# Tuning a nanobody against sporulation protein YabP

The target is sporulation protein YabP from Eubacteriales: MFGFIKRLTKPRNENSLRFKQEMADRMNGKHIKYVTERENDSDIVIGHDGCIAVRNGELILLSDGVVKFRVNVADMTASELMSLEGVILSGPDLENGSIYRTVIAYYKYYR

The starting nanobody, numbered sequentially along its chain, is: QVQLVESGGGLVQAGGSLRLSCAASGRTSGVKSIGWFRQAPGKEREIVGAIKLDNDRTYYADSVRGRVTISRDYAQNTVYLQMNSLKPEDTAVYYCAADEDDSIIAAFEPDGIDYWGQGTQVTVSS

Folding the sequences together gives this model.
């Protein structure tokens, strides 16, 4: 049967532009079920449906037909949830005067 | 089989507060989340918020941000929706819902919900 696939990993600098570009490329075009923003001990659902688009060095999170979060890829942090159901996106939100925000985008599953 | 009974609805002036209760009974051990939904006249049923029963994490719709709180009483098997700073647009029938998978939290919409209560009317006058 299949043996272990040895992962060939090199030290990843998650602050590097290359790593952030690779994360953005992986997320580009993902369909989103909903988006939350953490507030105290709770989550606020700020949009339903949507997608992630990457254009001109920017990551754009669209939900409910509007931009919910827009960030320069070079300035962002992107971290997938341990469940792999979504991604935590942080950085200066260009739609809100570069105020630092953290949002969670949950992926839509297809059969 | 799960039965849900809402109570606490009524007439309240704008700016006021109400606490809704959802008493759950029956085979509740399989329930993973409980949510509050509302339906205003002529509108689709929409979520207000939900609680995940394994960790008590709460999720709220943006339209009620900062004005509602969901909590539990484990001894009475009851979930509460505390609503403050009520506005006329909060007028609706409020429904409790229970789900045996993560559908409420995963979709944050009414589709796929296993159990519904009968609803309680909340009317906010100006």
């Amino acid at each position: 049967m299949f043996g272990f696939i040895k992962r060939l990993t090199k030290p990843r600098n998650e602050n590097s532009l290359r790593f952030k570009q690779e994360m953005a490329d992986r997320m580009n075009g993902k369909h989103i079920k909903y988006v939350t923003e953490r507030e105290n001990d709770s989550d606020i659902v700020i949009g339903h449906d949507g997608c992630i688009a990457v254009r001109n060095g920017e990551l754009i999170l669209l939900s409910d037909g509007v931009v919910k979060f827009r960030v320069n890829v070079a300035d962002m942090t992107a971290s997938e949830l341990m469940s792999l159901e979504g991604v935590i996106l942080s950085g200066p939100d260009l739609e809100n005067g570069s105020i630092y925000r953290t949002v969670i985008a949950y992926y839509k599953y297809y059969r | 089989q799960v039965q849900l009974v809402e109570s606490g609805g009524g007439l309240v002036q704008a700016g006021g507060s109400l606490r809704l209760s959802c008493a759950a009974s029956g085979r509740t051990s399989g329930v993973k989340s409980i949510g509050w939904f509302r339906q205003a006249p002529g509108k689709e049923r929409e979520i207000v918020g939900a609680i995940k029963l394994d960790n008590d994490r709460t999720y709220y719709a943006d339209s009620v941000r900062g004005r509602v709180t969901i909590s539990r009483d484990y001894a009475q098997n009851t979930v509460y929706l505390q609503m403050n700073s009520l506005k006329p647009e909060d007028t609706a029938v409020y429904y409790c819902a229970a789900d045996e998978d993560d559908s409420i939290i995963a979709a944050f919409e009414p589709d796929g919900i296993d159990y519904w209560g009968q609803g309680t009317q909340v009317t906010v006058s100006s």

All structures and outcomes here come from computational prediction, not measurement, and real binding may differ.

## 1. Y59T, I105E and E109R

What happens if the binder takes Y59T in CDR2, along with I105E and E109R in CDR3? Predicted binding is reduced. In the starting design, Tyr59 rests against target Asp43, the Ile105 backbone hydrogen-bonds to target Tyr34, and Glu109 grazes target His48. The mutant cannot be placed reliably on the target, so its contacts are unknown and no single mutation can be blamed.

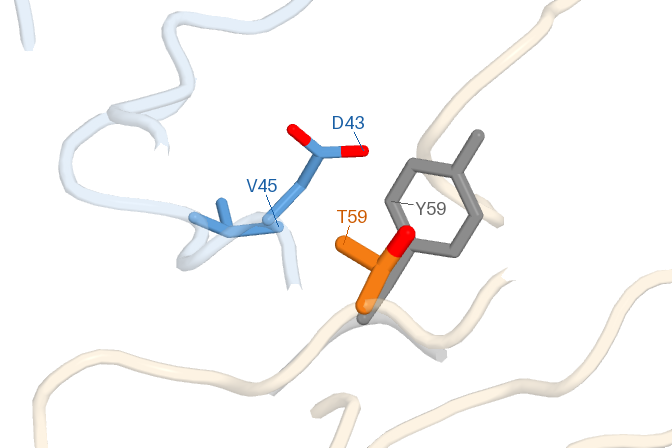
Y59T is shown near target Asp43 and Val45, with the old side chain gray, the new one orange and target residues blue. Dashes in these pictures mark polar contacts in a single prediction; the text follows the consensus of the predictions, so the two can differ.

## 2. R57K, T58I and F108W

How do R57K and T58I in CDR2 fare with F108W in CDR3? This mutant underperforms the start in silico, and its position is uncertain. Originally, Arg57 forms a salt bridge with target Asp43, Thr58 pairs backbones with that same residue, and Phe108 lies against target Val45 and His48. Keeping a positive charge at 57 and a ring at 108 is not enough in this combination.

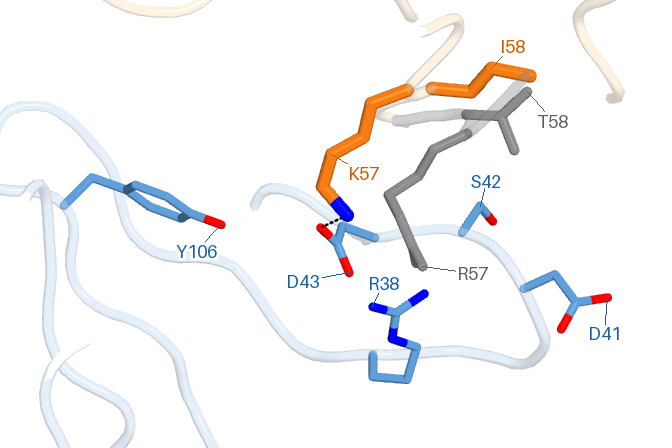
R57K and T58I are shown with target Arg38, Asp41, Ser42 and Asp43.

## 3. R57D, T58A and F108R

Suppose the same positions take R57D, T58A and F108R: what then? Computed binding goes down sharply, with no dependable arrangement of the complex. Binder Arg57 sits near both Arg38 and Asp43 of the target. Reversing its charge might relieve repulsion from the arginine, but would turn the salt bridge with the aspartate into a meeting of like charges. F108R also puts a charge where a ring met target Val45.

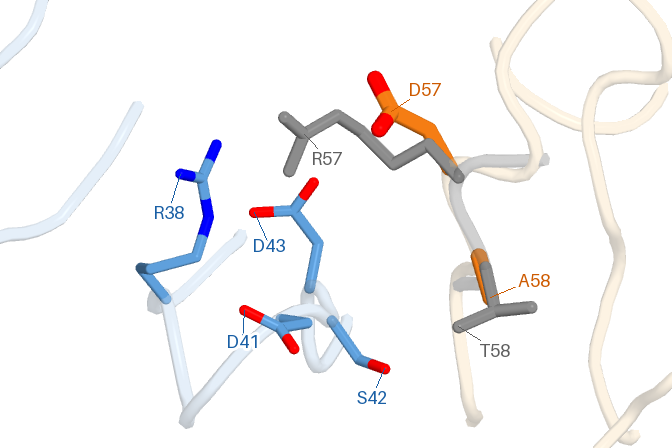
R57D and T58A are overlaid on the earlier pose, beside target Arg38 and Asp43.

## 4. Y59V and F108E

What would you expect from Y59V with F108E? The pair is computed to be unfavorable, so the starting design stays. The binder gives up the rings that touch target Asp43, Val45 and His48. Lost packing is a plausible cause, though the mutant's placement is too uncertain to confirm it.

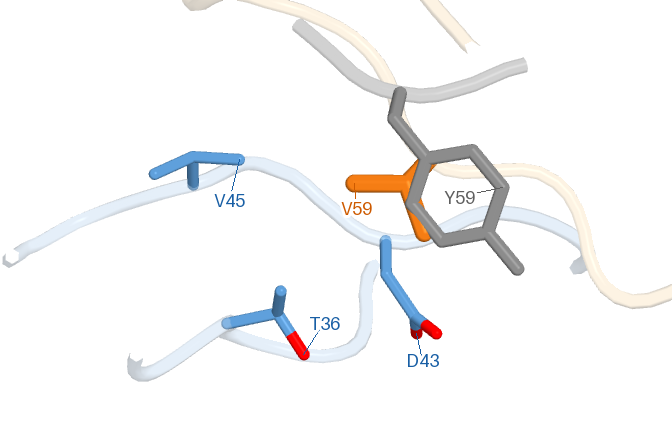
Y59V is shown with target Thr36, Asp43 and Val45.

## 5. F108G and E109Y

And if F108G comes with E109Y? Predicted binding is improved, making this the best design so far. Gly108 only brushes target His48, giving up phenylalanine's packing and backbone hydrogen bond, and binder Arg65 loses its salt bridge to target Glu37. Tyr109, however, hydrogen-bonds to target Asp49, whereas Glu109 hardly touched the target. That bond may offset the losses, though the two mutations are not separated.

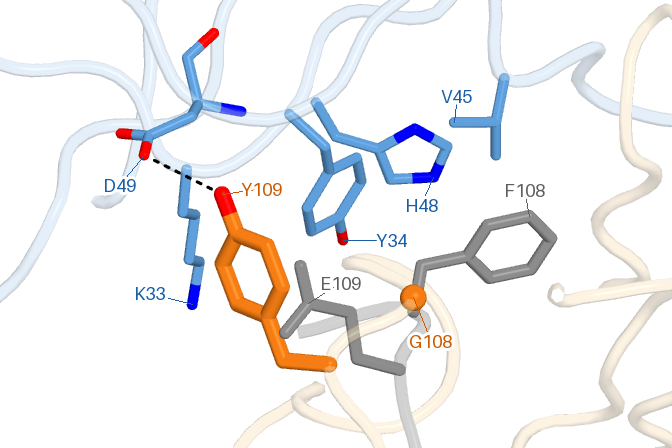
F108G and E109Y are shown with target Val45, His48 and Asp49.

## 6. R57I and S103E

Building on that design, what do R57I and S103E do? They greatly reduce predicted binding and leave no trustworthy model of the complex. Isoleucine cannot replace the salt bridge from Arg57 to target Asp43, which may account for part of the loss. Ser103, in CDR3, has no steady contact to lose, so the glutamate's role is unclear.

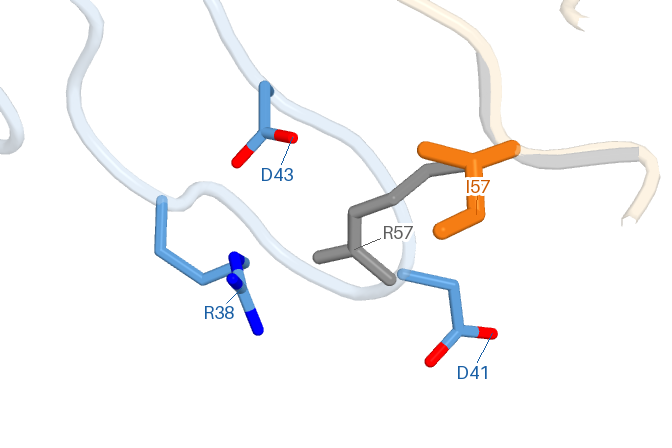
R57I is overlaid on the earlier pose, near target Arg38, Asp41 and Asp43.

## 7. K52R, R57K and S103G

What about swapping basic residues in CDR2, K52R and R57K, alongside S103G? The mutant underperforms badly in silico and has no reliable placement. Lys52 only skims target Tyr34 and Glu85, and Ser103 holds nothing steadily. The clearest contact at stake is between Arg57 and target Asp43, where arginine's broad, flat charged group may fit better than lysine's amine.

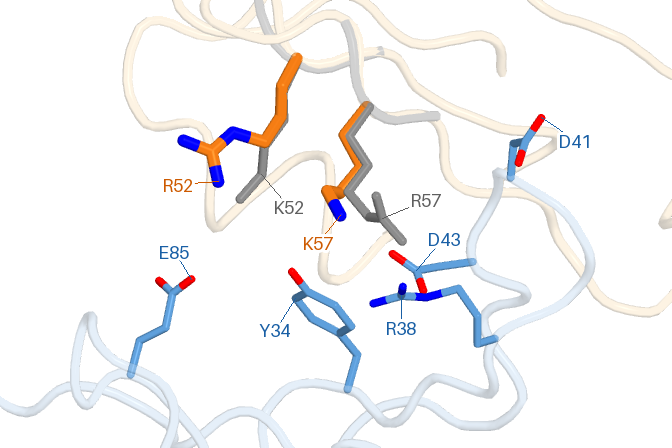
R57K and K52R are overlaid on the earlier pose, with target Tyr34, Asp43 and Glu85.

## 8. T58S, Y59F and D101R

Where do T58S, Y59F and the CDR3 mutation D101R lead? Computed binding falls steeply. Beforehand, Thr58 pairs backbones with target Asp43, Tyr59 leans on target Thr36 and Asp43, and Asp101 has no lasting contact. Without a credible structure for the mutant, we cannot tell whether the missing methyl, the missing hydroxyl or the reversed charge matters most.

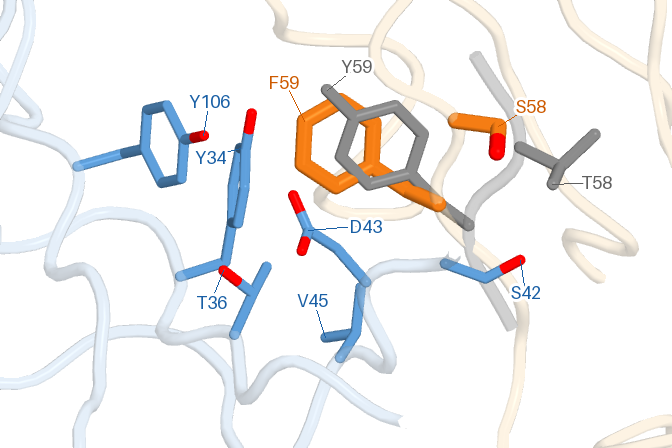
Y59F and T58S are shown with target Thr36, Ser42, Asp43 and Val45.

## 9. T58K, G108L and Y109D

How does the binder respond to T58K, G108L and Y109D? Predicted binding is greatly improved, and all three mutations are carried forward. The binder shifts on the target. Lys58 keeps the backbone bond to target Asp43. Where glycine offered almost nothing, Leu108 nestles against target Tyr34 and Val45, while Asp109 trades tyrosine's bond to target Asp49 for a salt bridge with target Lys33. Both new CDR3 residues hydrogen-bond to Tyr34 through their backbones.

Nearby, binder Ser103 and Ile105 gain contacts with target Glu85, and Ile104 with target Tyr106, although Tyr59 leaves target Thr36. The likely lesson is that nonpolar packing beside a matched charge seats the whole loop better.

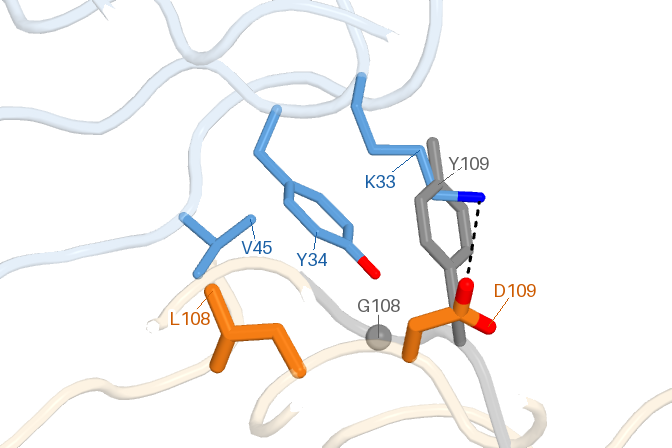
Y109D and G108L are shown with target Lys33, Tyr34 and Val45, with the old binder laid onto the new pose.

## 10. I105V, L108E and D109I

What follows from I105V, L108E and D109I, all in CDR3? The set is computed to be strongly unfavorable. The binder moves again, and Val105 keeps target Tyr34 but loses Glu85 and Tyr106. Glu108 leaves target Tyr34 and Val45 for His48, close to the like charge of Asp49. Ile109 makes no steady contact, so the bridge to target Lys33 is gone. Reversing the order of the nonpolar and acidic residues seems to mismatch both.

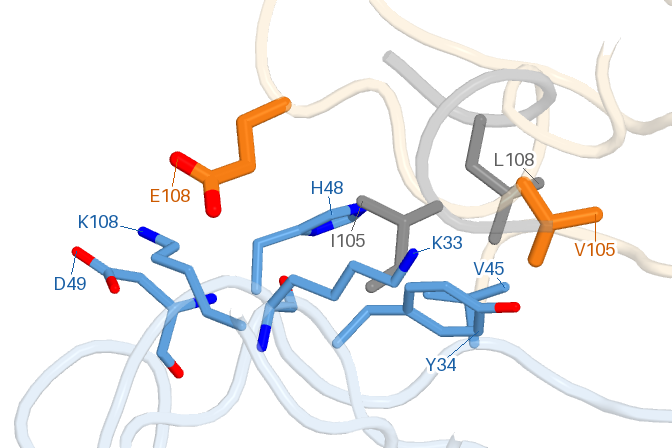
I105V and L108E are shown with target Tyr34, His48 and Asp49, with the old binder laid onto the new pose.

## 11. K58Y, Y59N and I104N

Which way do K58Y, Y59N and I104N move the prediction? Computed binding goes far down, and the binder finds no convincing position. In the best design so far, Tyr59 covers target Asp43 and Ile104 touches target Tyr106; small, polar asparagines probably replace that packing poorly. Lys58 bonds through its backbone, so the effect of tyrosine there is hard to judge.

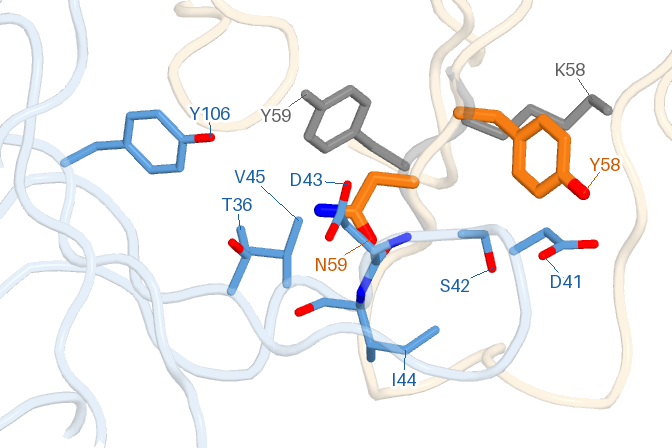
K58Y and Y59N are overlaid on the earlier pose, along target Ser42, Asp43, Ile44 and Val45.

## 12. Y59R and I104V

What if the mutations are Y59R and I104V? Predicted binding is much reduced. Arg59 still lies against target Asp43 and even adds a salt bridge to it. But the shorter Val104 scarcely reaches target Tyr106, and binder Ser103 loses its hydrogen bond to target Glu85. A new charge pair is no guarantee: losing isoleucine's reach or tyrosine's ring may cost more.

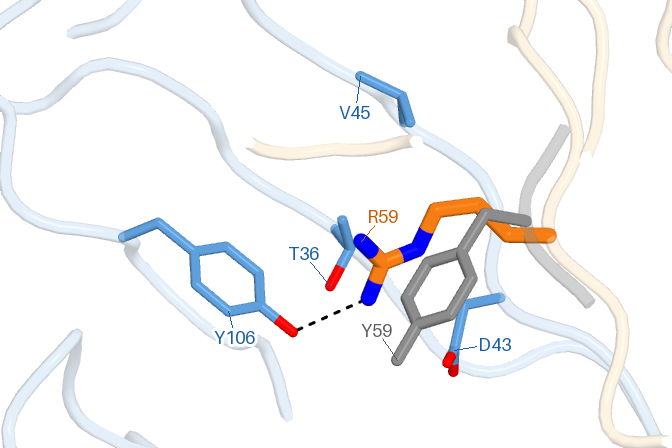
Y59R is shown with target Thr36, Asp43, Val45 and Tyr106.

## 13. L108F and I113Q

How do L108F and I113Q in CDR3 compare? This mutant outperforms the best design so far in silico and replaces it. Phe108 loses leucine's backbone bond to target Tyr34, but keeps the packing on Tyr34 and Val45 and extends it to Thr36 and Tyr106. Binder Ile104 takes over from Ser103 and Ile105 at target Glu85, and Arg57 settles against target Ser42. Position 113 has no steady contact before or after, so the broader ring is a tempting explanation, but Gln113 could contribute indirectly.

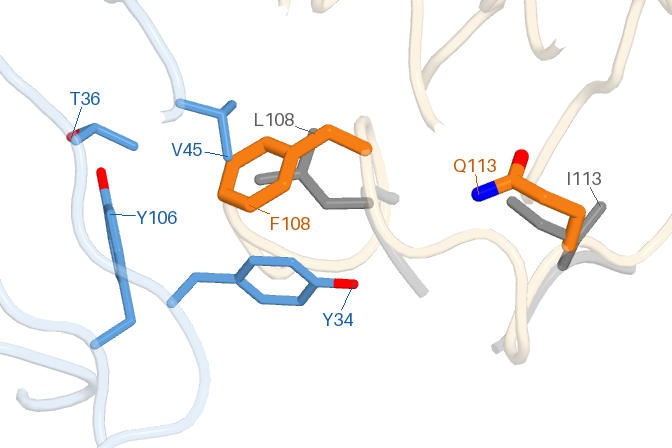
L108F and I113Q are shown with target Tyr34, Thr36, Val45 and Tyr106.

## 14. Y59N, I104N and G112W

What comes of combining Y59N and I104N with G112W in CDR3? There is a large drop in computed binding. Unlike glycine, Trp112 reaches target Arg111. Yet Asn59 hardly meets target Asp43, and Asn104 stops packing against target Glu85, though it keeps the backbone bond there and still touches target Tyr106. The added contact apparently cannot make up for thinner packing at the established sites.

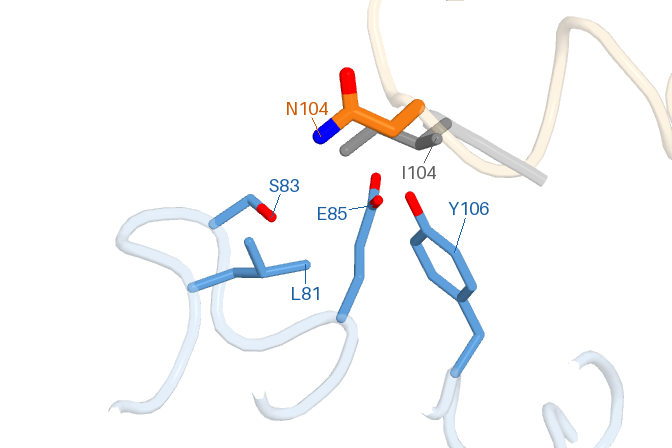
I104N is shown with target Leu81, Ser83, Glu85 and Tyr106.

## 15. R57L, I104Y and D111W

What is your guess for R57L, I104Y and D111W? The mutant underperforms by a wide margin in silico, and its contacts cannot be read reliably. Leucine can supply neither Arg57's salt bridge to target Asp43 nor its hydrogen bond to the target Asp41 backbone. Tyrosine may also fit poorly where Ile104 meets target Glu85 and Tyr106. Binder Asp111, in CDR3, has no steady contact to offer a clue.

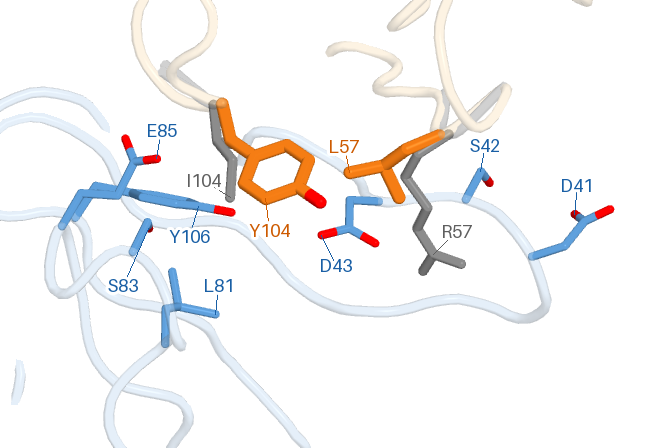
R57L and I104Y are overlaid on the earlier pose, with target Asp41, Asp43, Glu85 and Tyr106.

## 16. A107M and F108L

How about A107M with F108L? Predicted binding is essentially unchanged, and neither mutation is kept. Binder position 107 makes no lasting contact as alanine or methionine. Leu108 gives up target Thr36 and Tyr106 but regains its backbone bond to Tyr34. Meanwhile binder Ile105 engages target Glu85, and Asp109 lets go of target Tyr34. The gains and losses appear to cancel.

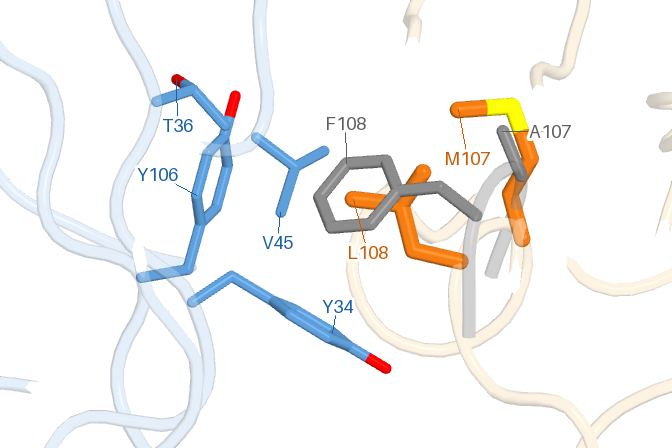
F108L and A107M are shown with target Tyr34, Thr36, Val45 and Tyr106.

## 17. R57S, F108E and G112D

What effect do R57S, F108E and G112D have together? They are computed to be highly unfavorable, and no clear binding arrangement emerges. Serine lacks the reach and charge that Arg57 brings to target Asp41 and Asp43, while glutamate would put a charge on the largely nonpolar surface under Phe108. Either could explain the result; Gly112 has no steady contact to forfeit.

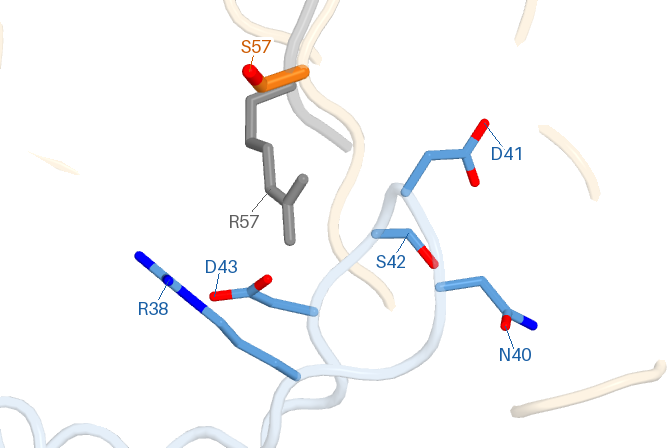
R57S is overlaid on the earlier pose, near target Arg38, Asp41, Ser42 and Asp43.

## 18. Y59N and F108V

What happens when Y59N is paired with F108V? Predicted binding is sharply reduced. Asn59 only grazes target Thr36, Asp43 and Val45. Val108 retains target Tyr34 but loses Thr36, Val45 and Tyr106, and binder Asp109 loses its hold on Tyr34. Valine is nonpolar, but seems too short to span this patch as leucine or phenylalanine does.

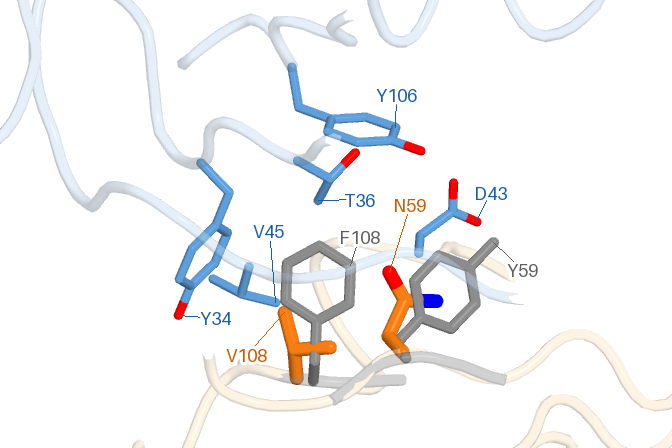
F108V and Y59N are shown with target Tyr34, Thr36, Asp43, Val45 and Tyr106.

## What this target wants

The best design overall is mutant 13: QVQLVESGGGLVQAGGSLRLSCAASGRTSGVKSIGWFRQAPGKEREIVGAIKLDNDRKYYADSVRGRVTISRDYAQNTVYLQMNSLKPEDTAVYYCAADEDDSIIAAFDPDGQDYWGQGTQVTVSS

It far outperforms the start in silico, and its interface is predicted with confidence. It differs by T58K, E109D and I113Q, with Phe108 restored but making a different set of contacts.

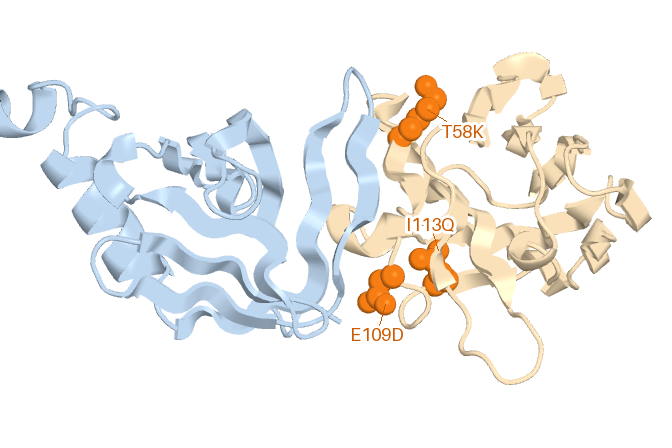
The final complex is shown with the target pale blue, the binder pale orange and the side chains that differ from the start as orange spheres.

The predictions favor a binder that runs along the target strand from Ser42 to Ile46. Binder Lys58 and the framework residues Tyr60 and Asp62 pair backbones with that strand, while framework Arg65 forms salt bridges to target Glu37 and Glu39. Beside them, the favored residues are arginine at 57, reaching target Asp41 and Asp43, and tyrosine at 59, lying against Asp43. Every mutant that replaces either has lower predicted binding, although each carries other mutations too.

In CDR3, the predictions favor isoleucines at 104 and 105 and phenylalanine or leucine at 108, together covering the target surface around Tyr34, Val45 and Tyr106. An aspartate at 109 complements target Lys33. They argue against a charge at 108, smaller or more polar residues at 104, and giving up established packing for a new salt bridge or an outlying contact.